# Nanobody design review: UPF0260 protein NTHI1811

The target was UPF0260 protein NTHI1811 from Haemophilus influenzae.

Target sequence: MQSNMQLEPNFWQTKSLLEMTESEWEALCDGCGKCCYRKYIQGRSKRQKLYYTRIACNLLDVETGKCGNYSERFNIETDCTKLTKKNLPDFHWLPDTCAYRLLYEGKTLPEWHPLISGSPHSVKNADILIKNGIHERDVIDWFEFIIDEDHTFK

Starting nanobody, numbered sequentially along the chain: EVQLVESGGGLVQPGGSLTLSCAASGFTFSNYDMAWYRQAPGKKRELVAYISNSGSTKYMKSVKGRFTISRDNAKNSVYLQMNSLRAEDTAVYYCAADRRRSPLGYWGQGTLVTVSS

Structure prediction before any mutation:
């Protein structure tokens, strides 16, 4: 969990996304790491299907779900995208457990979210992490690692 | 919007030939690796052929020597020439696009190939 400097109590309930400070915005991330896994979109329009894979960004710590070099991630991985209030509507592929997506959709945070539970361990215990991740640099046959679950766009 | 549109599927006799095409749009085609994969009913998806952005190719064992993947960056297209077709090649064939260091890749909706006498 990031330092609590500039975190208003219960800010995720009392502030709109636009009202949040940078520290509050960063604290919304549950650290699951799913957004750092390669994904595939099949089809187009409202019938698109989203497939996750076990292939992780080379910077991701696959055991913890955290970026291994967060401060330099954009300099090292040039395709890494910073999620902002302005570009959030463009990220329809965010996991349905993602705090940014949930709050954007007017929903509440799950009880296992670190802001609710008070523990960074509750995310792992909720069994929502991608298991057996493999870094992109170690992959030869990239289609072998597609997870067969379909994540429909909403 | 990214689109991958496969065409050229159909019914063909064993020993025959067929050429599949995939027209791509919505991304910088020359930066992407392209692939064909297939899925028969009740079976797992399998990679059939792959071509890197620089032209390196890779084939599954059962199609090597019979199938040829190629790309035309000027036309934003990838092709699969299929010769000496067998009944086990019957499947829906999908075009795929991927790029290293990108979190997002794409599949088409597929084209059906049926090999039957």
């Amino acid at each position: 969990m990031q330092s609590n400097m500039q975190l208003e109590p219960n800010f995720w309930q009392t502030k709109s996304l636009l009202e949040m400070t940078e520290s509050e915005w960063e604290a919304l991330c549950d650290g699951c790491g799913k957004c750092c896994y390669r994904k595939y979109i099949q089809g187009r329009s409202k019938r698109q299907k989203l497939y996750y894979t076990r292939i992780a960004c080379n910077l991701l710590d696959v055991e913890t779900g955290k970026c291994g070099n967060y401060s330099e991630r954009f300099n090292i991985e040039t395709d890494c995208t910073k999620l902002t209030k302005k570009n959030l509507p463009d990220f329809h592929w965010l996991p349905d457990t993602c705090a940014y997506r949930l709050l954007y959709e007017g929903k509440t945070l799950p009880e296992w979210h670190p802001l609710i539970s008070g523990s960074p361990h509750s995310v792992k215990n909720a069994d929502i992490l991608i298991k057996n991740g493999i870094h992109e640099r170690d992959v030869i046959d990239w289609f072998e690692f597609i997870i067969d679950e379909d994540h429909t766009f909403k | 919007e990214v689109q991958l549109v496969e065409s050229g599927g159909g019914l063909v006799q064993p020993g025959g030939s067929l050429t599949l095409s995939c027209a791509a749009s919505g991304f910088t085609f020359s930066n992407y690796d392209m692939a064909w994969y297939r899925q028969a009913p009740g079976k797992k998806r399998e990679l059939v052929a792959y071509i890197s952005n620089s032209g390196s190719t890779k084939y599954m064992k059962s199609v090597k020597g019979r199938f040829t993947i190629s790309r035309d960056n000027a036309k934003n297209s990838v092709y699969l020439q299929m010769n000496s077709l067998r009944a086990e090649d019957t499947a829906v064939y999908y075009c795929a696009a991927d790029r290293r260091r990108s979190p997002l890749g794409y599949w088409g909706q597929g084209t059906l190939v049926t090999v039957s006498s």

All structures and binding effects described here were predicted by computation, not measured in a laboratory.

## CDR3 beside target Arg38 and Tyr40

Carrying D98L+G105F, the binder was predicted to bind worse than the starting design. Binder Asp98 had formed a salt bridge with target Arg38 and a hydrogen bond with Tyr40, while binder Gly105 had paired with the backbone of target Lys39 and Ile41. The variant could not be placed reliably, so its contacts were unknown. The start remained the parent sequence, the best design so far.

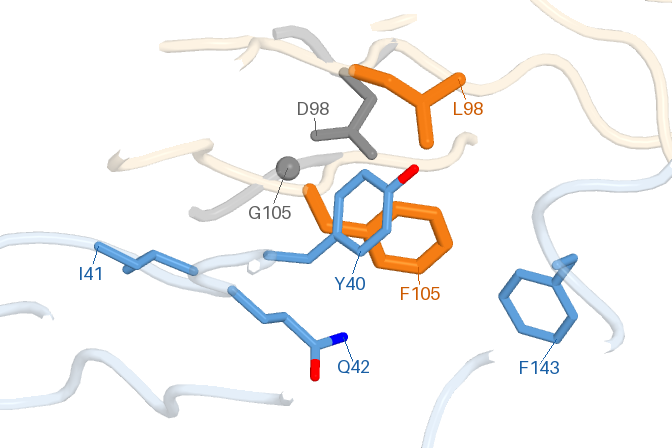
D98L+G105F near target Tyr40, Ile41, Gln42 and Phe143 (blue), with the old binder laid onto the new pose, old side chains gray and new ones orange. Dashes in these pictures mark polar contacts in a single prediction; the description keeps to bonds found in a majority of the models.

As for D98F, the binder ended up with about the same predicted binding, and the change was not kept. Phenylalanine gave up both polar bonds but still lay against target Tyr40 and Trp142, so aromatic packing may have offset the loss.

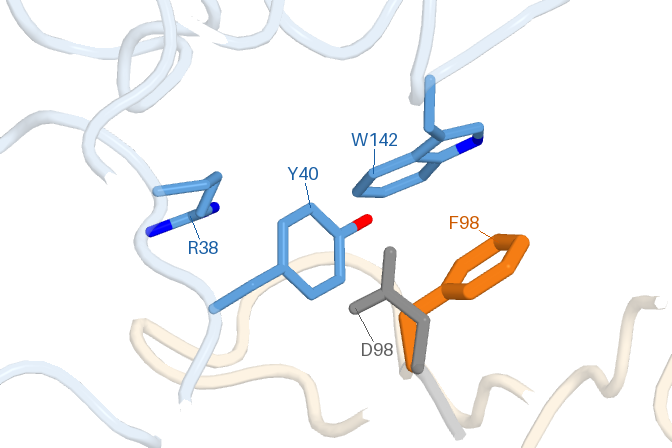
D98F with target Arg38, Tyr40 and Trp142.

According to the model, A97Y likely diminished binding and was dropped. Binder Ala97 had only grazed target Tyr40. There may have been no room for tyrosine, but no dependable pose emerged to show this.

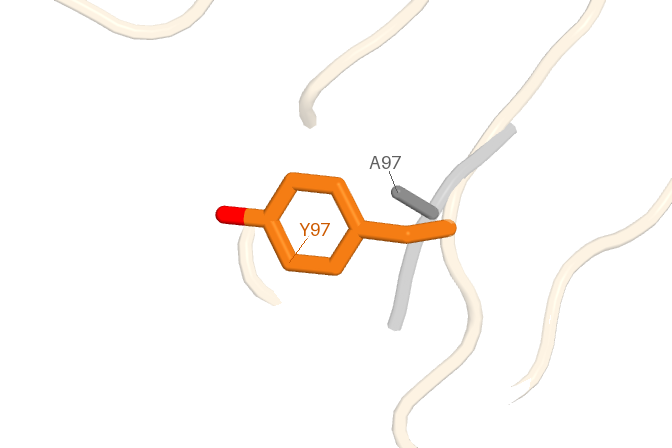
A97Y, with the old binder laid onto the new pose and no target residue near enough to draw.

Relative to the parent sequence, D98L alone was predicted to bind worse, and it too was dropped. Its placement was uncertain, but leucine could supply neither aspartate's polar bonds nor phenylalanine's aromatic ring, a plausible reason for the decline.

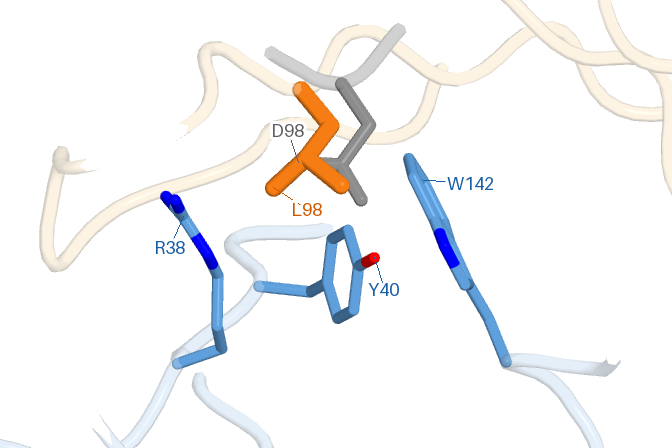
D98L with target Arg38, Tyr40 and Trp142.

## CDR3 and the target loops around Asp79 and Cys36

With R99D, the binder was improved in predicted binding and became the parent sequence. Binder Arg99 had formed a salt bridge with target Asp79, whereas Asp99 hydrogen-bonded through its backbone to target Arg38. Neighboring binder residues Arg100 and Arg101 also lost hydrogen bonds, so the contacts did not readily explain the gain.

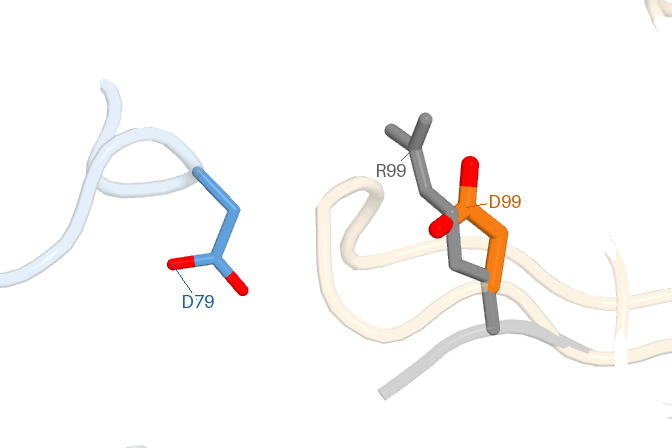
R99D with target Asp79.

As for S102W+P103L, modelled binding ended up about where it had been, and the pair was not kept. Binder Trp102 reached target Thr81, Phe91 and Trp93, while binder Leu103 settled against target Cys36, Tyr37, Arg38 and Cys57. However, the pose shifted and binder Asp98 lost its hold on target Tyr40, perhaps cancelling the added packing.

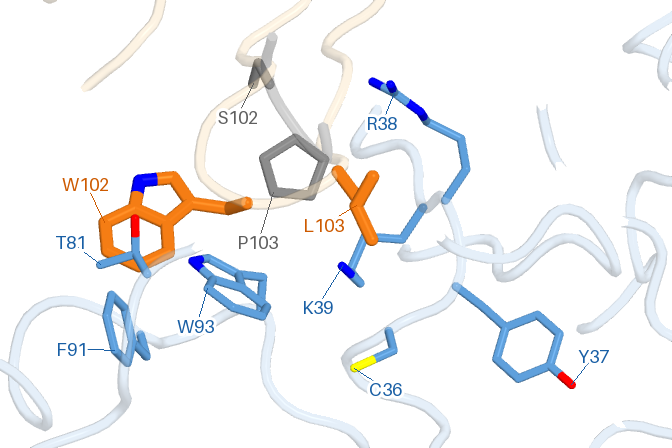
S102W+P103L with target Cys36, Tyr37, Arg38, Lys39, Thr81, Phe91 and Trp93.

The model suggested that D98Y likely weakened binding, so aspartate stayed. Tyrosine rested against target Arg38, Trp142 and Phe143, without the salt bridge or the Tyr40 contacts. Phenylalanine had preserved packing with target Tyr40, which might explain the difference, although it was tried in an earlier parent sequence.

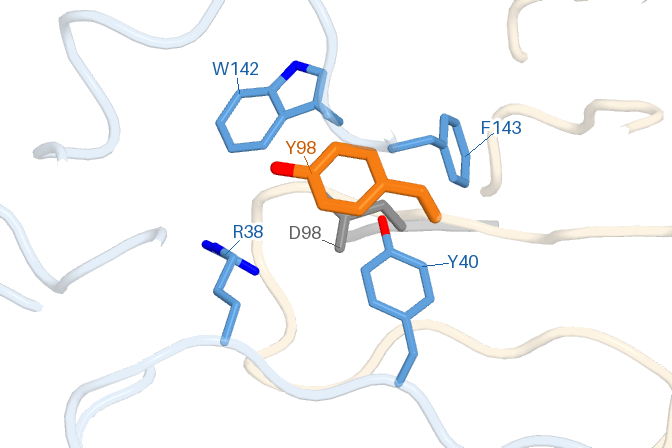
D98Y with target Arg38, Tyr40, Trp142 and Phe143.

Relative to the parent sequence, S102W alone was predicted to bind slightly better and was carried forward. Tryptophan retained serine's backbone hydrogen bond to target Arg38, and its broad ring added contact with target Thr81, possibly a small benefit in this setting.

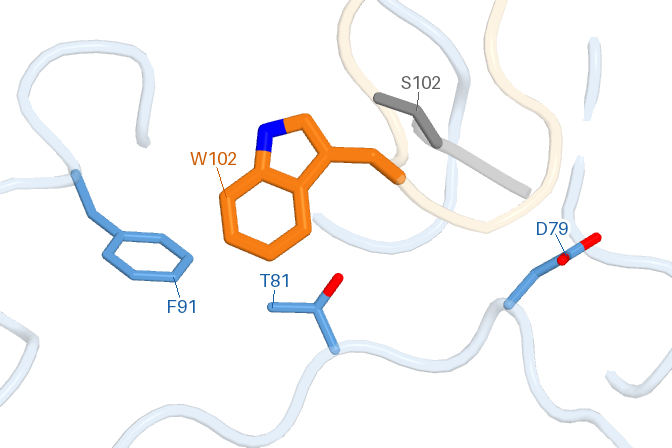
S102W with target Asp79, Thr81 and Phe91.

Carrying D99N+P103L, the binder was essentially unchanged in predicted binding, and the parent sequence stood. Binder Leu103 again met target Cys36, Tyr37, Arg38 and Cys57, but binder Asn99 made no lasting contact. The pose moved, separating binder Asp33 and Ala35 from target Trp142, so gains and losses may have balanced.

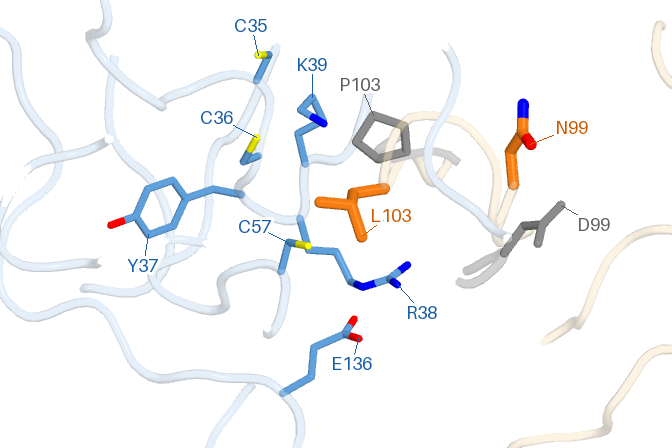
D99N+P103L with target Cys35, Cys36, Tyr37, Arg38, Lys39, Cys57 and Glu136.

As for the reversion D99R, the binder ended up worse in predicted binding, so aspartate stayed. Arginine restored the salt bridge to target Asp79 while keeping the backbone bond to target Arg38, which left the decline unexplained by contacts. One possibility was that aspartate tempered the positive charge of binder Arg100 and Arg101 and steadied the loop.

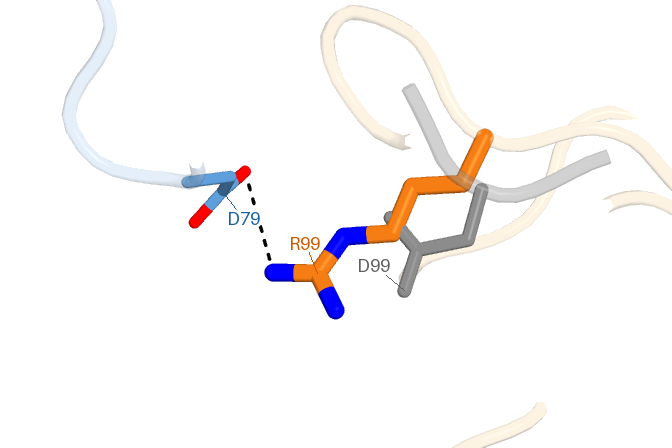
D99R with target Asp79.

From what the model said, D98N+P103L likely enhanced binding slightly, and this variant became the parent sequence. Binder Asn98 replaced the salt bridge to target Arg38 with a hydrogen bond and kept the bond to Tyr40. Binder Leu103 exchanged proline's contact with target Trp93 for Cys36, Arg38 and Cys57, preserving the backbone pairing with Lys39. This variant alone could not divide the credit.

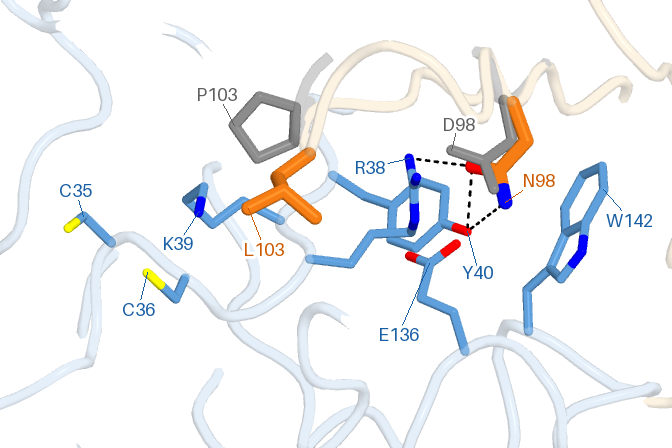
D98N+P103L with target Cys35, Cys36, Arg38, Lys39, Tyr40, Glu136 and Trp142.

## Target Trp142, Phe143 and the Lys39 strand

Compared with the parent sequence, A96F was expected to bind about the same and was not adopted. Binder Ala96 had touched both target Trp142 and Phe143, whereas phenylalanine touched only Phe143. Binder Glu1 and Val2 gained contacts with target Gln48, suggesting that the extra bulk merely redistributed the interface.

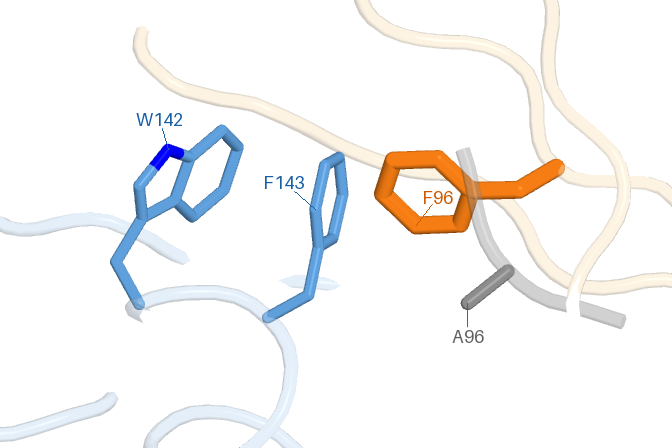
A96F with target Trp142 and Phe143.

With W102N, the binder was about unchanged in computed binding, and tryptophan stayed. Asparagine only brushed target Lys39, Asp79, Thr81 and Trp93, so the ring's packing against Thr81 seemed dispensable in this parent sequence.

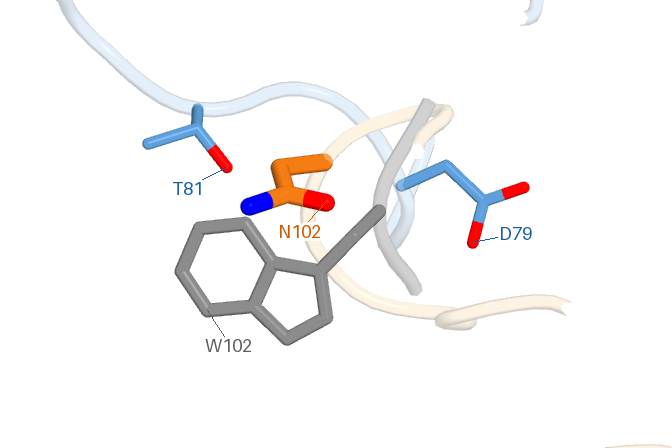
W102N with target Asp79 and Thr81.

As for L103P, the binder ended up with weaker predicted binding, and leucine was retained. Proline kept the backbone bond to target Lys39 and regained Trp93, but lost Cys36, Arg38 and Cys57. This reversion isolated a contribution from binder Leu103 alongside Asn98, probably through its longer hydrophobic reach toward the target's cysteines.

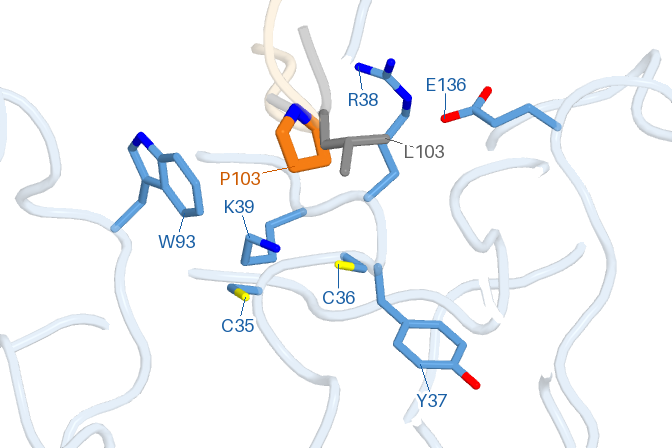
L103P with target Cys35, Cys36, Tyr37, Arg38, Lys39, Trp93 and Glu136.

According to the model, D33Y in CDR1 likely had no effect on binding and was not kept. Both side chains lay against target Trp142, and an aromatic partner brought no evident advantage.

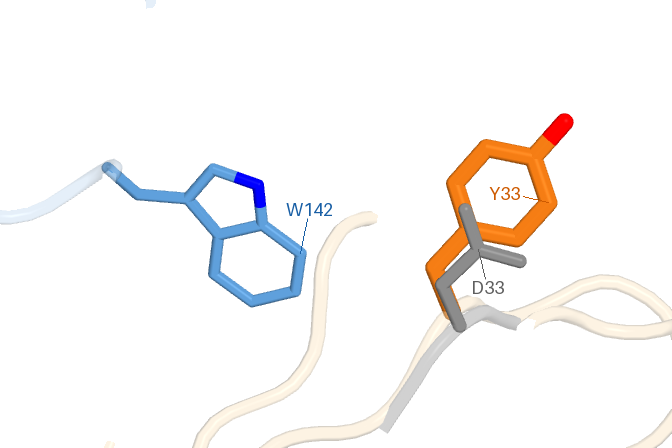
D33Y with target Trp142.

Relative to the parent sequence, N98M was predicted to bind worse and was dropped. Methionine still touched target Tyr40, but lost asparagine's hydrogen bonds and its packing with target Arg38 and Trp142. The pose also shifted, suggesting that a flexible nonpolar chain anchored this site poorly.

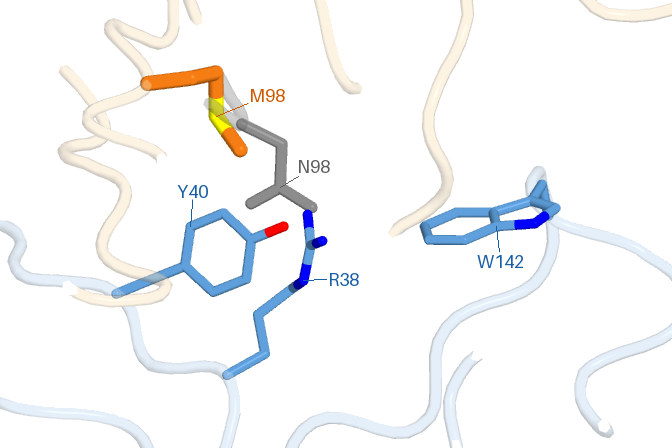
N98M with target Arg38, Tyr40 and Trp142.

Carrying L104W, the binder was impaired in predicted binding, so leucine stayed. Tryptophan kept leucine's contacts with target Lys39, Ile41 and Trp93, and added Leu50 and a backbone hydrogen bond to Arg38. These contacts did not explain the decline, though the larger ring may have strained the fit.

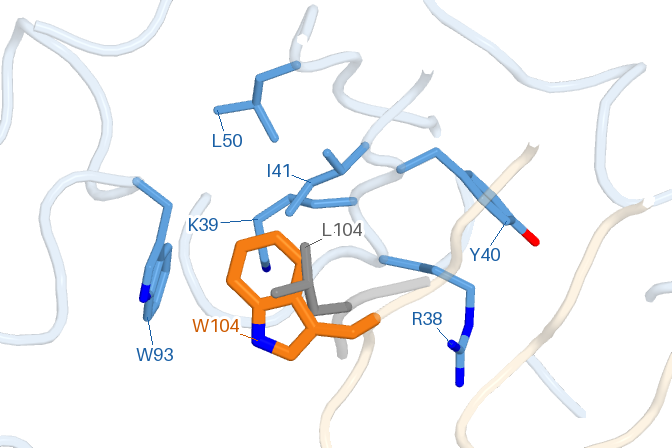
L104W with target Arg38, Lys39, Tyr40, Ile41, Leu50 and Trp93.

As for A35F in CDR1, modelled binding ended up much as before, and alanine stayed. The side chain switched partners from target Trp142 to Phe143. Binder Tyr37 lost its hydrogen bond to target Asp141 while binder Arg45 gained one to the backbone of target Phe143, apparently an even trade.

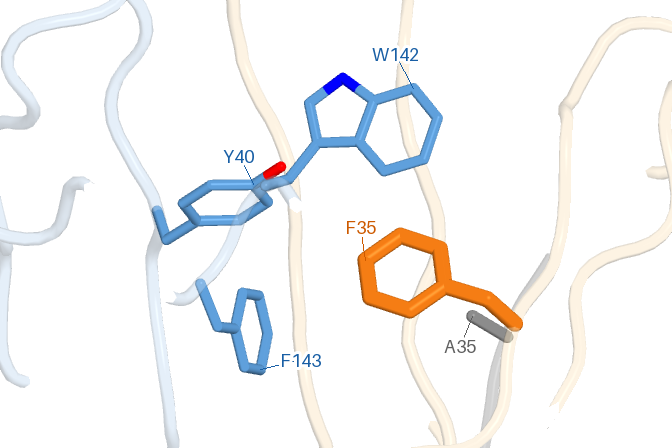
A35F with target Tyr40, Trp142 and Phe143.

The model indicated that A35L likely left binding unchanged, and it was not adopted. Leucine touched target Trp142 as alanine had, but binder Asp33 and Ala96 lost contact with that ring, suggesting that the larger side chain simply displaced its neighbors.

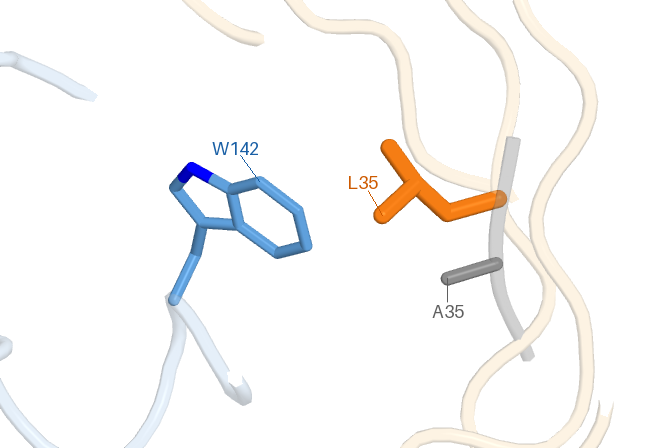
A35L with target Trp142.

## The interface as a whole

The best design carried D98N+R99D+S102W+P103L, all in CDR3. It was predicted to bind far better than the start, with moderate confidence in the modelled interface.

Final sequence: EVQLVESGGGLVQPGGSLTLSCAASGFTFSNYDMAWYRQAPGKKRELVAYISNSGSTKYMKSVKGRFTISRDNAKNSVYLQMNSLRAEDTAVYYCAANDRRWLLGYWGQGTLVTVSS

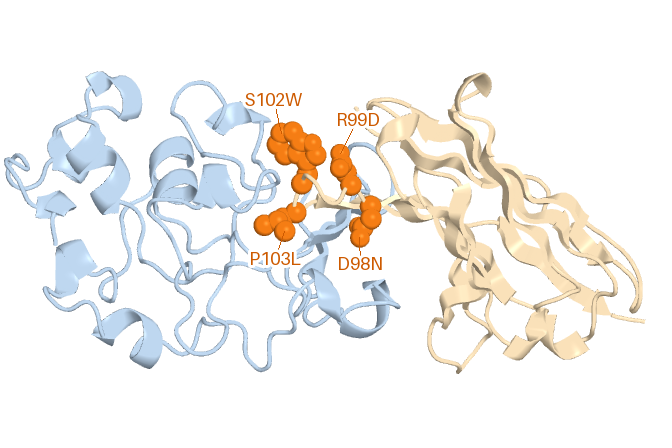
The final complex, with the target pale blue, the binder pale orange and the side chains that differ from the start as orange spheres.

The predictions favored a binder whose Leu103, Gly105 and Trp107 paired backbone to backbone with target Lys39, Ile41 and Gly43. Beside this pairing, binder Asp33, Ala35, Tyr37, Tyr50 and Ala96 covered the aromatic patch of target Trp142 and Phe143, where enlarging binder positions 33, 35 or 96 gained nothing.

At binder position 98, they favored a short polar side chain, asparagine or aspartate, able to bond with target Arg38 and Tyr40. Phenylalanine was tolerated, but leucine, methionine and tyrosine were disfavored. Position 99 preferred aspartate to arginine in both directions, despite arginine's salt bridge. Leucine at 103, facing target Cys36 and Cys57, helped alongside binder Asn98, although the other pairs containing it brought no gain. Tryptophan at 102 offered a slight benefit that depended on the parent sequence.

The predictions argued against tyrosine at binder position 97 and tryptophan at 104, where alanine and leucine respectively fared better. Glycine remained the cautious choice at 105, since phenylalanine was tried there only with a change that was unfavorable by itself.